User: The target is a cupin domain-containing protein from Lacrimispora sp.

Target sequence: MFNYNSASPSNLDNTCFRSQPLAPTDYGPNPFTIDISKAVINNNAFRTALWTGAHLQLTLMSIQVGDEIGLEMHPDDDQFLYIESGHGVVLMGTQEDYLYFQQPIFTNSAVFIPAGIWHNVINTGEIPLKLFSIYAPPHHPWGTIHQTKAVAEADANHY

Starting nanobody, numbered sequentially along the chain: QVQLQESGGGLVQAGGSLRLSCAASGRTANIYGLGWYRQAPGKERELVATIYLGRSTNYADSVRGRFTIARDNAKNTVYLQMNSLNPEDTAVYYCNAKIPDYDSPDYDEYWGQGTQVTVSS

Computed backbone of the complex, before any changes:
């Protein structure tokens, strides 16, 4: 109905929570706005790429109770996390077994992960840990959806 | 409440090995980190190693490459394999459990009573 060059209502002529049989896909690289708080809270996938452009990528994440993102290092990306809901711990370090930086994270925590730094995020709370992540430059393929951590691990370990 | 029971300490010659065990019991559901600290006479307690949920580990520089931490989830037990021991490793080794404190940036920690490790030259 609406074209991309005009302000649009956040609700189109539909019932967004009911009328989206397909998961929202990646809306990049088009101009785009969203209530990021609602998007993060409503995401139940381990990872959903929401917007992938030439220079940054935003993903939504939901980490189950007692679970984690997984130990990783991105040699060419800085990464930013914003915690919308839940409680966790971020671990960072210069080697995969030397995670000297440890800080609690909770609602409104911002996390800055430099390229080349090993890191992990653990859900230490009693509800899903919900956050968004920004990679600069983009890290995952456009439109990536990992329903579970296991799917994400299988994708990362693919030969 | 969490109770931690260490075992496996003792006397060993330099170059030798020991394996410490720590069994966690009680309300263990919120433990996100299990590990070991040590304290030599006249010194402050220092980190040795921690294993977190999943496989993430953190080792003190002085023990990296010589010590290995592992967790047996079925037994709620954490192990510290200590190889290539030297006299500077002599200390009381304390098991440590980390539990989140939702009201502050700090964590609640639980400690065992400690087990003595003595490395003779």
């Amino acid at each position: 109905m609406f074209n991309y060059n005009s302000a649009s209502p956040s609700n189109l002529d539909n019932t967004c929570f009911r009328s989206q049989p397909l998961a929202p896909t990646d809306y990049g690289p088009n101009p785009f706005t969203i209530d990021i708080s609602k998007a993060v809270i409503n995401n139940n996938a381990f990872r959903t790429a929401l917007w992938t452009g030439a220079h940054l990528q935003l993903t939504l994440m939901s980490i189950q109770v007692g679970d984690e993102i997984g130990l990783e290092m991105h040699p060419d990306d800085d990464q930013f996390l914003y915690i919308e809901s839940g409680h966790g711990v971020v671990l960072m370090g210069t080697q995969e077994d030397y995670l000297y930086f440890q800080q609690p994270i909770f609602t409104n925590s911002a996390v800055f992960i430099p390229a080349g730094i090993w890191h992990n995020v653990i859900n230490t709370g009693e509800i899903p840990l919900k956050l968004f992540s920004i990679y600069a430059p983009p890290h995952h393929p456009w439109g990536t959806i990992h329903q579970t951590k296991a799917v994400a691990e299988a994708d990362a370990n693919h030969y | 409440q969490v109770q931690l029971q260490e075992s496996g300490g003792g006397l060993v010659q330099a170059g030798g090995s020991l394996r410490l065990s720590c069994a966690a019991s009680g309300r263990t559901a919120n433990i996100y980190g299990l590990g070991w600290y040590r304290q030599a006479p006249g010194k402050e307690r220092e980190l040795v190693a921690t294993i977190y949920l999943g496989r993430s580990t953190n080792y003190a520089d002085s023990v990296r490459g010589r010590f290995t931490i592992a967790r047996d989830n079925a037994k709620n037990t954490v192990y510290l394999q200590m190889n290539s021991l030297n006299p500077e490793d002599t200390a009381v080794y304390y098991c440590n459990a980390k539990i989140p404190d939702y009201d502050s940036p700090d964590y609640d920690e639980y400690w065992g009573q400690g087990t003595q490790v003595t490395v003779s030259s």

All structures and binding effects discussed here are computed, not measured.

What does G54→D do in the nanobody's CDR2, where the glycine only grazes the target's E68?

Reply: The modelled interface deteriorates sharply, and the mutant has no reliable pose. Aspartate probably crowds a spot that had no side chain to accommodate, and its negative charge may also repel E68.

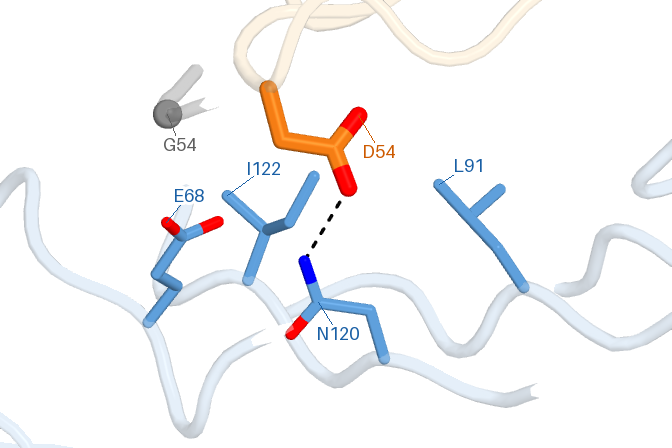
G54→D near the target's E68, L91, N120 and I122, with the old side chain in gray, the new one in orange and target residues in blue. The close-ups each come from a single predicted structure, whose polar contacts are dashed; the text counts only contacts that most of the models share.

User: Y59 in CDR2 rests against the target's D97, and their backbones share a hydrogen bond. What about Y59→S?

Reply: It is predicted to be tolerated, with no gain over the starting design. Serine loses the packing but keeps the backbone bond, while the binder's K98 comes to touch the target's Q102. The ring seems dispensable, perhaps because the bond needs only the main chain.

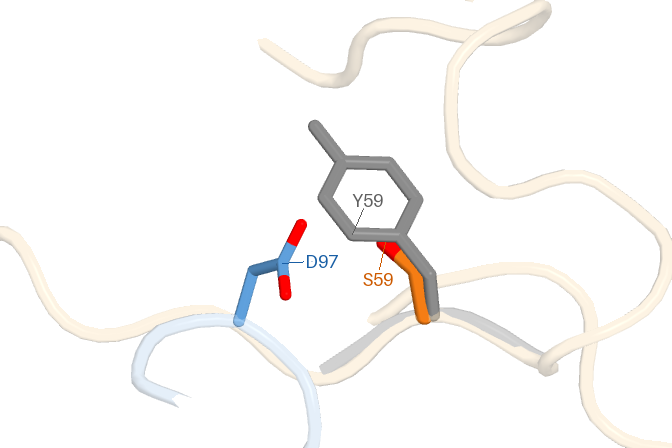
Y59→S beside the target's D97.

User: S56, also in CDR2, hydrogen-bonds to the target's N120. How does S56→L fare?

Reply: This mutant is far less likely to bind, by the model, and cannot be placed with confidence. Leucine has no hydroxyl to offer N120, and it may be too bulky for the space the serine occupies.

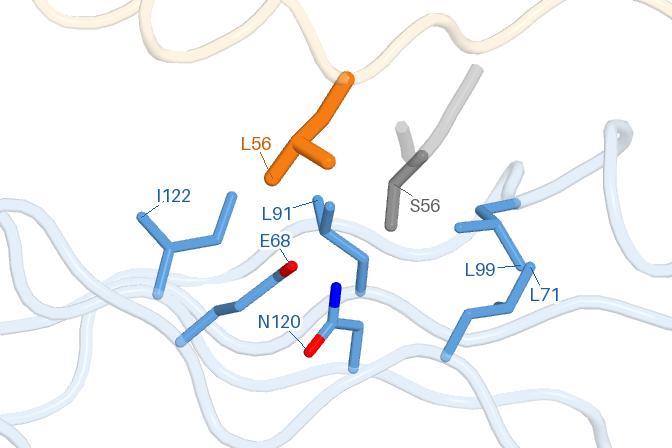
S56→L among the target's E68, L71, L91, L99, N120 and I122.

User: In CDR1, Y32 lies against the target's V89 and T124. What happens with Y32→S?

Reply: The replacement is predicted to be severely damaging, leaving no dependable pose. Serine keeps a hydroxyl but is probably too short to cover the surface that the aromatic ring covers.

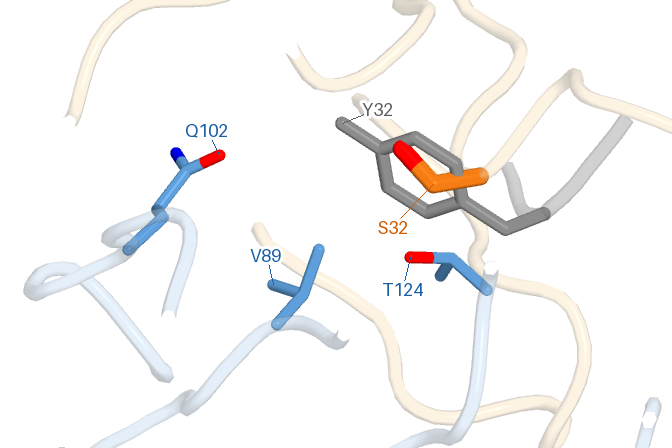
Y32→S with the target's V89, Q102 and T124.

User: And Y59→Q, at the tyrosine that packs against the target's D97 and bonds to its backbone?

Reply: The modelled interface is about as good as before. Glutamine retains the backbone bond and adds a hydrogen bond to D97. Elsewhere, the binder's L53 leaves the target's G66, and the binder's R64 loses its bond to the target's Q95. These changes may cancel out, and the starting design stays in place.

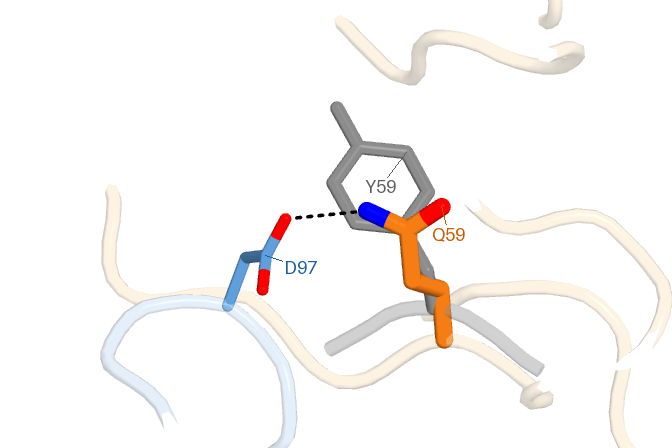
Y59→Q next to the target's D97.

User: Y52 in CDR2 sits on the target's L91 and I122 and hydrogen-bonds to its Q102. What comes of Y52→R?

Reply: It is predicted to impair binding greatly, and no convincing pose emerges. L91 and I122 form a hydrophobic patch on the target's strands, where a flexible, charged side chain is probably a poor substitute for a flat ring.

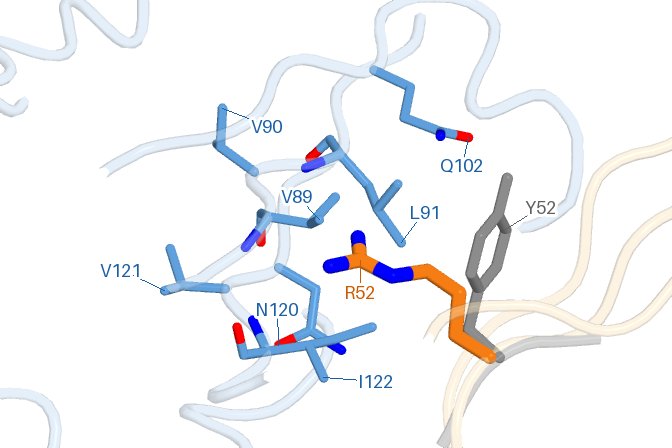
Y52→R, overlaid on the earlier design's pose, with the target's V89, L91, Q102, N120 and I122.

User: What if that position over the target's L91, I122 and Q102 takes another aromatic, Y52→W?

Reply: The modelled interface deteriorates, though less drastically than with arginine, and the pose is again uncertain. Aromatic character alone seems insufficient, as the larger double ring may not fit where tyrosine does.

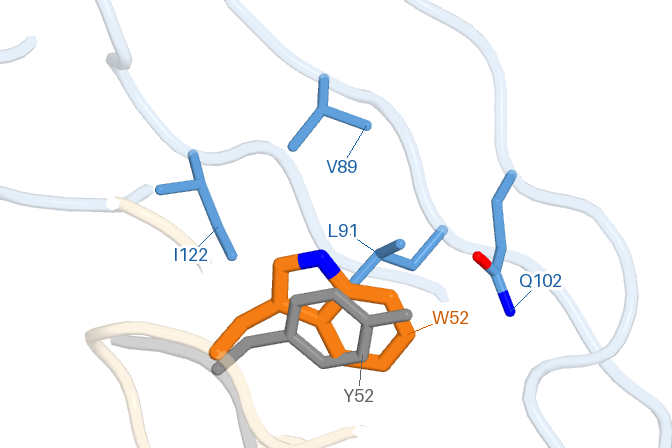
Y52→W with the target's V89, L91, Q102 and I122.

User: R55 in CDR2 just brushes the target's E68. What does R55→K do?

Reply: Predicted binding is essentially unchanged, so the replacement is not kept. Lysine makes no lasting contact with the target. Despite E68's opposite charge, neither basic side chain appears to engage it firmly.

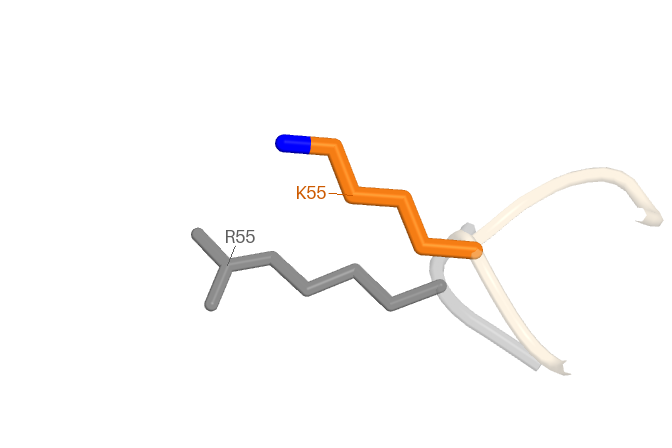
R55→K, with no target residue near enough to be drawn.

User: In CDR3, Y102 hydrogen-bonds to the backbone of the target's T124 and leans on its G125 and E126. What about Y102→D?

Reply: It is predicted to be tolerated, without any advantage. Aspartate gives up those contacts and puts a negative charge near E126. That looks unfavorable, so the contacts do not explain the neutral result, though this edge of the interface may simply contribute little.

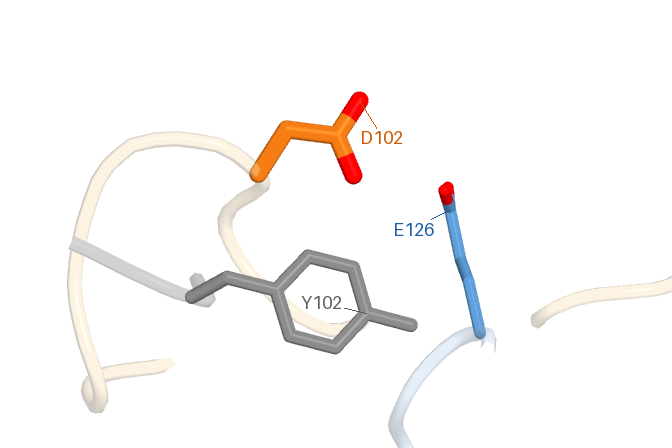
Y102→D near the target's E126, with the old binder overlaid on the new pose.

User: How does Y59→F fare, removing only the hydroxyl from the ring that lies against the target's D97?

Reply: The mutant is about as likely to bind as the starting design, by the model. Phenylalanine preserves both the packing and the backbone bond to D97. Together with serine and glutamine, it suggests that the side chain matters little here. The starting design remains the best design so far.

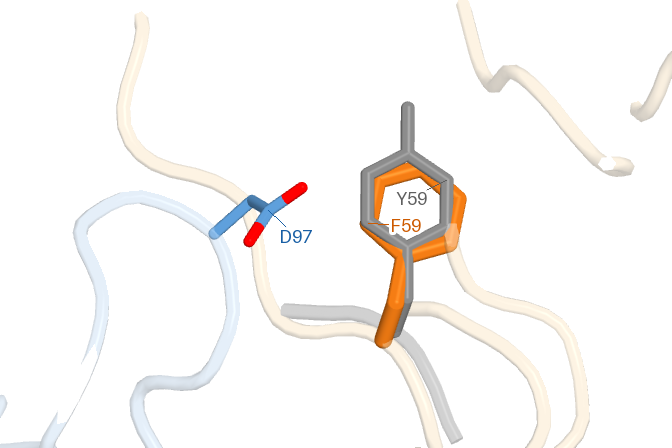
Y59→F alongside the target's D97.

User: Next door in CDR2, N58 touches the target's L99 and hydrogen-bonds to its backbone. What happens with N58→Q?

Reply: The modelled interface improves, making this the best design so far. Glutamine bonds to the backbone of the target's D97 and packs against D97 and L99, and the pose shifts. The binder's L53 now reaches the target's T124, and its S56 bonds to the target's E68. In exchange, the binder's Y59 loses its contacts with D97, R64 loses its bond to the target's Q95, and the binder's D61 approaches the like-charged D97. The longer amide may let CDR2 settle more favorably overall.

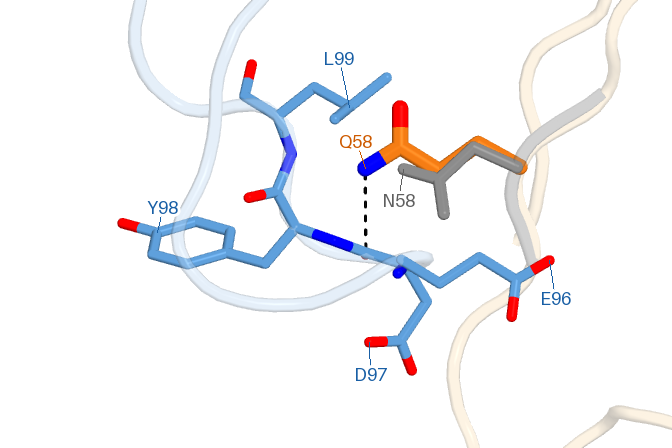
N58→Q with the target's E96, D97, Y98 and L99, the old binder overlaid on the new pose.

User: In this design, the binder's G54 lightly touches the target's G66, D67, E68, I122 and K149. What does G54→N do?

Reply: It is predicted to be highly damaging, and no pose is trustworthy. Because neutral asparagine fares badly, as aspartate does, charge alone is an unlikely explanation. The position probably needs glycine's small size or the backbone angles it permits.

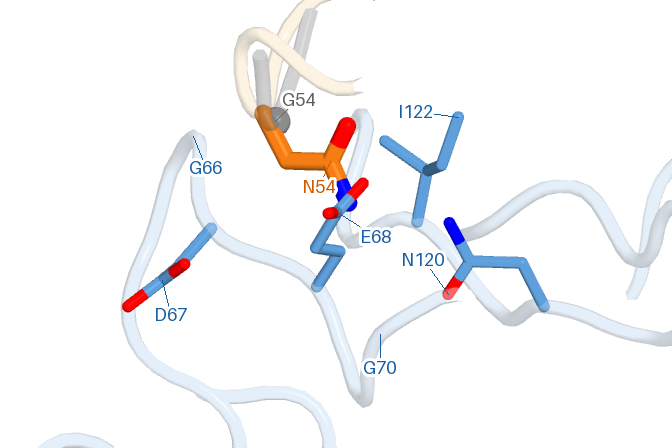
G54→N, overlaid on the earlier design's pose, with the target's G66, D67, E68, G70, N120 and I122.

User: P105 in CDR3 makes only glancing contact with the target's Q103 and P104. What about P105→E?

Reply: This replacement is predicted to improve binding and joins Q58 in the best design so far. Glutamate packs against the target's F106. No salt bridge appears, so the benefit may come from its longer reach, or from freeing the loop of proline's rigidity.

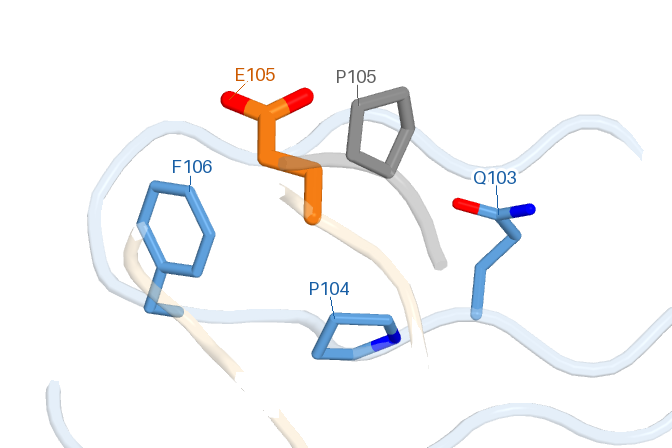
P105→E with the target's Q103, P104 and F106.

User: What about R55→G in CDR2 together with Y107→V in CDR3? The arginine skims the target's E68, and the tyrosine rests on the target's Q102.

Reply: The mutant is more likely to bind, by the model, and both replacements are carried forward. G55 still only skims E68, V107 keeps the contact with Q102, and the binder's Y52 regains its hydrogen bond to Q102. A smaller residue at 107 may give Q102 room, or glycine may ease the CDR2 turn, but neither replacement can be credited separately.

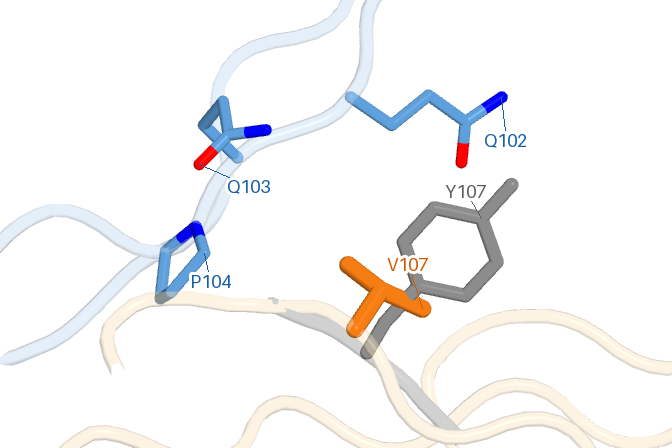
Y107→V with the target's Q102, Q103 and P104.

User: How does Y52→F fare with Q58→N, both in CDR2? Y52 covers the target's L91 and I122 and bonds to Q102, while Q58 touches the target's D97 and L99 and bonds to the D97 backbone.

Reply: The pair is predicted to be tolerated but does not displace the best design so far. F52 packs against L91, L99 and Q102, without the hydrogen bond. N58 touches the target's Y98 and L99 and bonds to the L99 backbone again.

The binder's Y59 recovers its backbone bond to D97, and its Y32 touches Q102. Meanwhile, the binder's Y32 and L53 leave the target's T124, and S56 loses its bond to the target's E68. One workable set of contacts seems to replace another. Tyrosine's hydroxyl looks dispensable in this combination, although the two replacements could mask each other's effects.

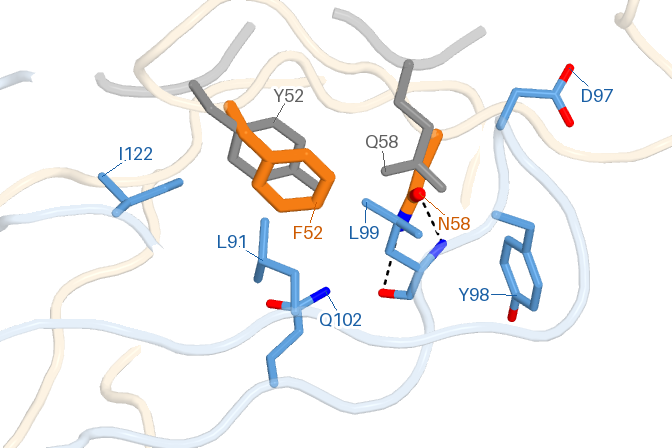
Q58→N and Y52→F with the target's L91, D97, Y98, L99, Q102 and I122.

User: The binder's G55 has only a faint contact with the target's E68. What does G55→N do?

Reply: The modelled interface holds steady, and glycine stays. Asparagine finds no consistent partner, while the binder's D61 gains a backbone hydrogen bond to the target's D97. Unlike position 54, this one accepts varied side chains, probably because they stay clear of the target.

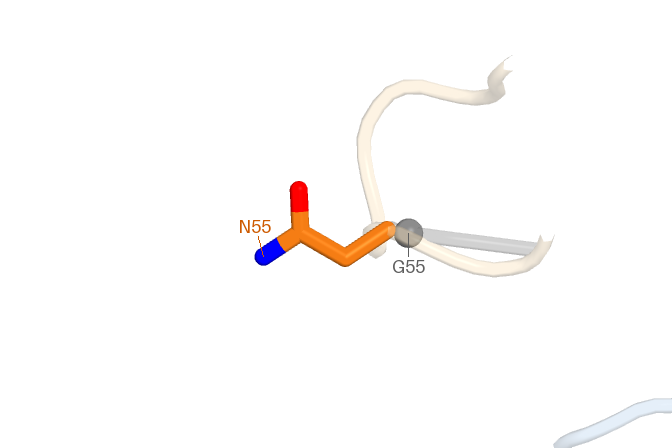
G55→N, with no target residue within drawing range.

User: In CDR3, P100 touches the target's V89, while Y102 now packs against the target's H87, P104 and F106 and bonds to T124. What comes of P100→V with Y102→N?

Reply: Together they are predicted to leave binding much the same, and neither is kept. V100 touches V89 and T124. N102 retains H87 and hydrogen-bonds to T124, including its backbone, but loses P104 and F106.

Elsewhere, the binder's Y32 leaves T124, its Q58 trades the target's D97 for a bond to the E96 backbone, and its L47 packs against D97. Gains and losses may balance. As with aspartate, the result suggests that position 102 does not require a ring.

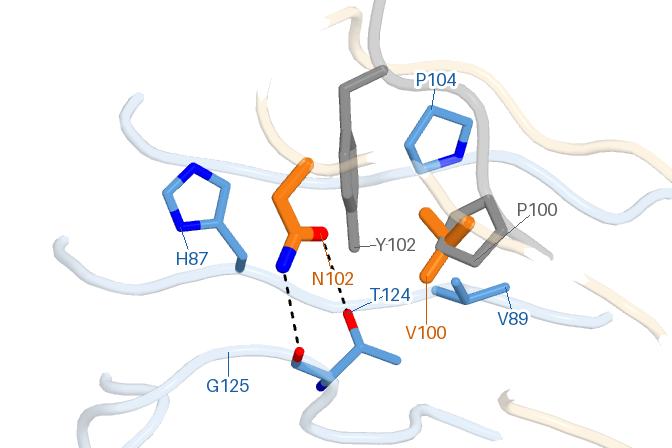
Y102→N and P100→V with the target's H87, V89, P104, T124 and G125, the old binder overlaid on the new pose.

User: D106 in CDR3 is barely in contact with the target's Q103 and P104. What about D106→Y?

Reply: It is predicted to be tolerated, with no benefit, so aspartate remains. Tyrosine only grazes P104, and the binder's D61 gains a backbone hydrogen bond to the target's D97. The ring apparently finds little surface to pack against.

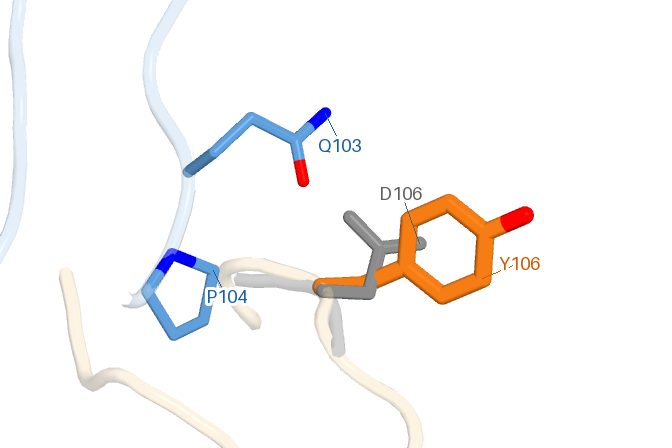
D106→Y near the target's Q103 and P104.

User: Which design is best overall?

Reply: The one carrying R55→G, N58→Q, P105→E and Y107→V. It is far more likely to bind than the starting design, by the model, and its interface is predicted with confidence.

Final sequence: QVQLQESGGGLVQAGGSLRLSCAASGRTANIYGLGWYRQAPGKERELVATIYLGGSTQYADSVRGRFTIARDNAKNTVYLQMNSLNPEDTAVYYCNAKIPDYDSEDVDEYWGQGTQVTVSS

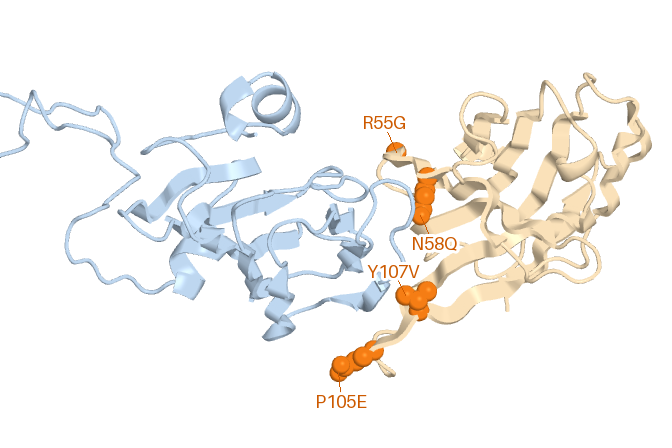
The whole final complex, with the target in pale blue, the binder in pale orange and the side chains that differ from the start as orange spheres.

User: What does this target want from a binder?

Reply: The predictions favor aromatic cover for the hydrophobic strand residues V89, L91 and I122. The binder's Y32 lies over V89 and T124, and its Y52 over L91 and I122, with both hydrogen-bonding to the target's Q102. Position 52 seems to need a single ring, since phenylalanine is tolerated alongside N58. Nearby, the binder's L53 packs against the target's G66, I122 and T124, glycine is favored at 54, and a small, polar serine at 56 bonds to the target's E68 and N120.

Around this core, the predictions favor an amide at binder position 58 to meet the backbone of the target's D97–L99 loop, with glutamine ahead when compared alone. The framework's R64 forms a salt bridge with D97. Glutamate at binder position 105 reaches the target's F106, and valine at 107, paired with glycine at 55, keeps contact with the target's Q102. Binder positions 55, 59, 100, 102 and 106 appear more forgiving.

The changes to avoid, according to the predictions, are shrinking Y32 to serine, putting arginine or tryptophan at 52, adding a side chain such as aspartate or asparagine at 54, and placing a bulky hydrophobic residue such as leucine at 56.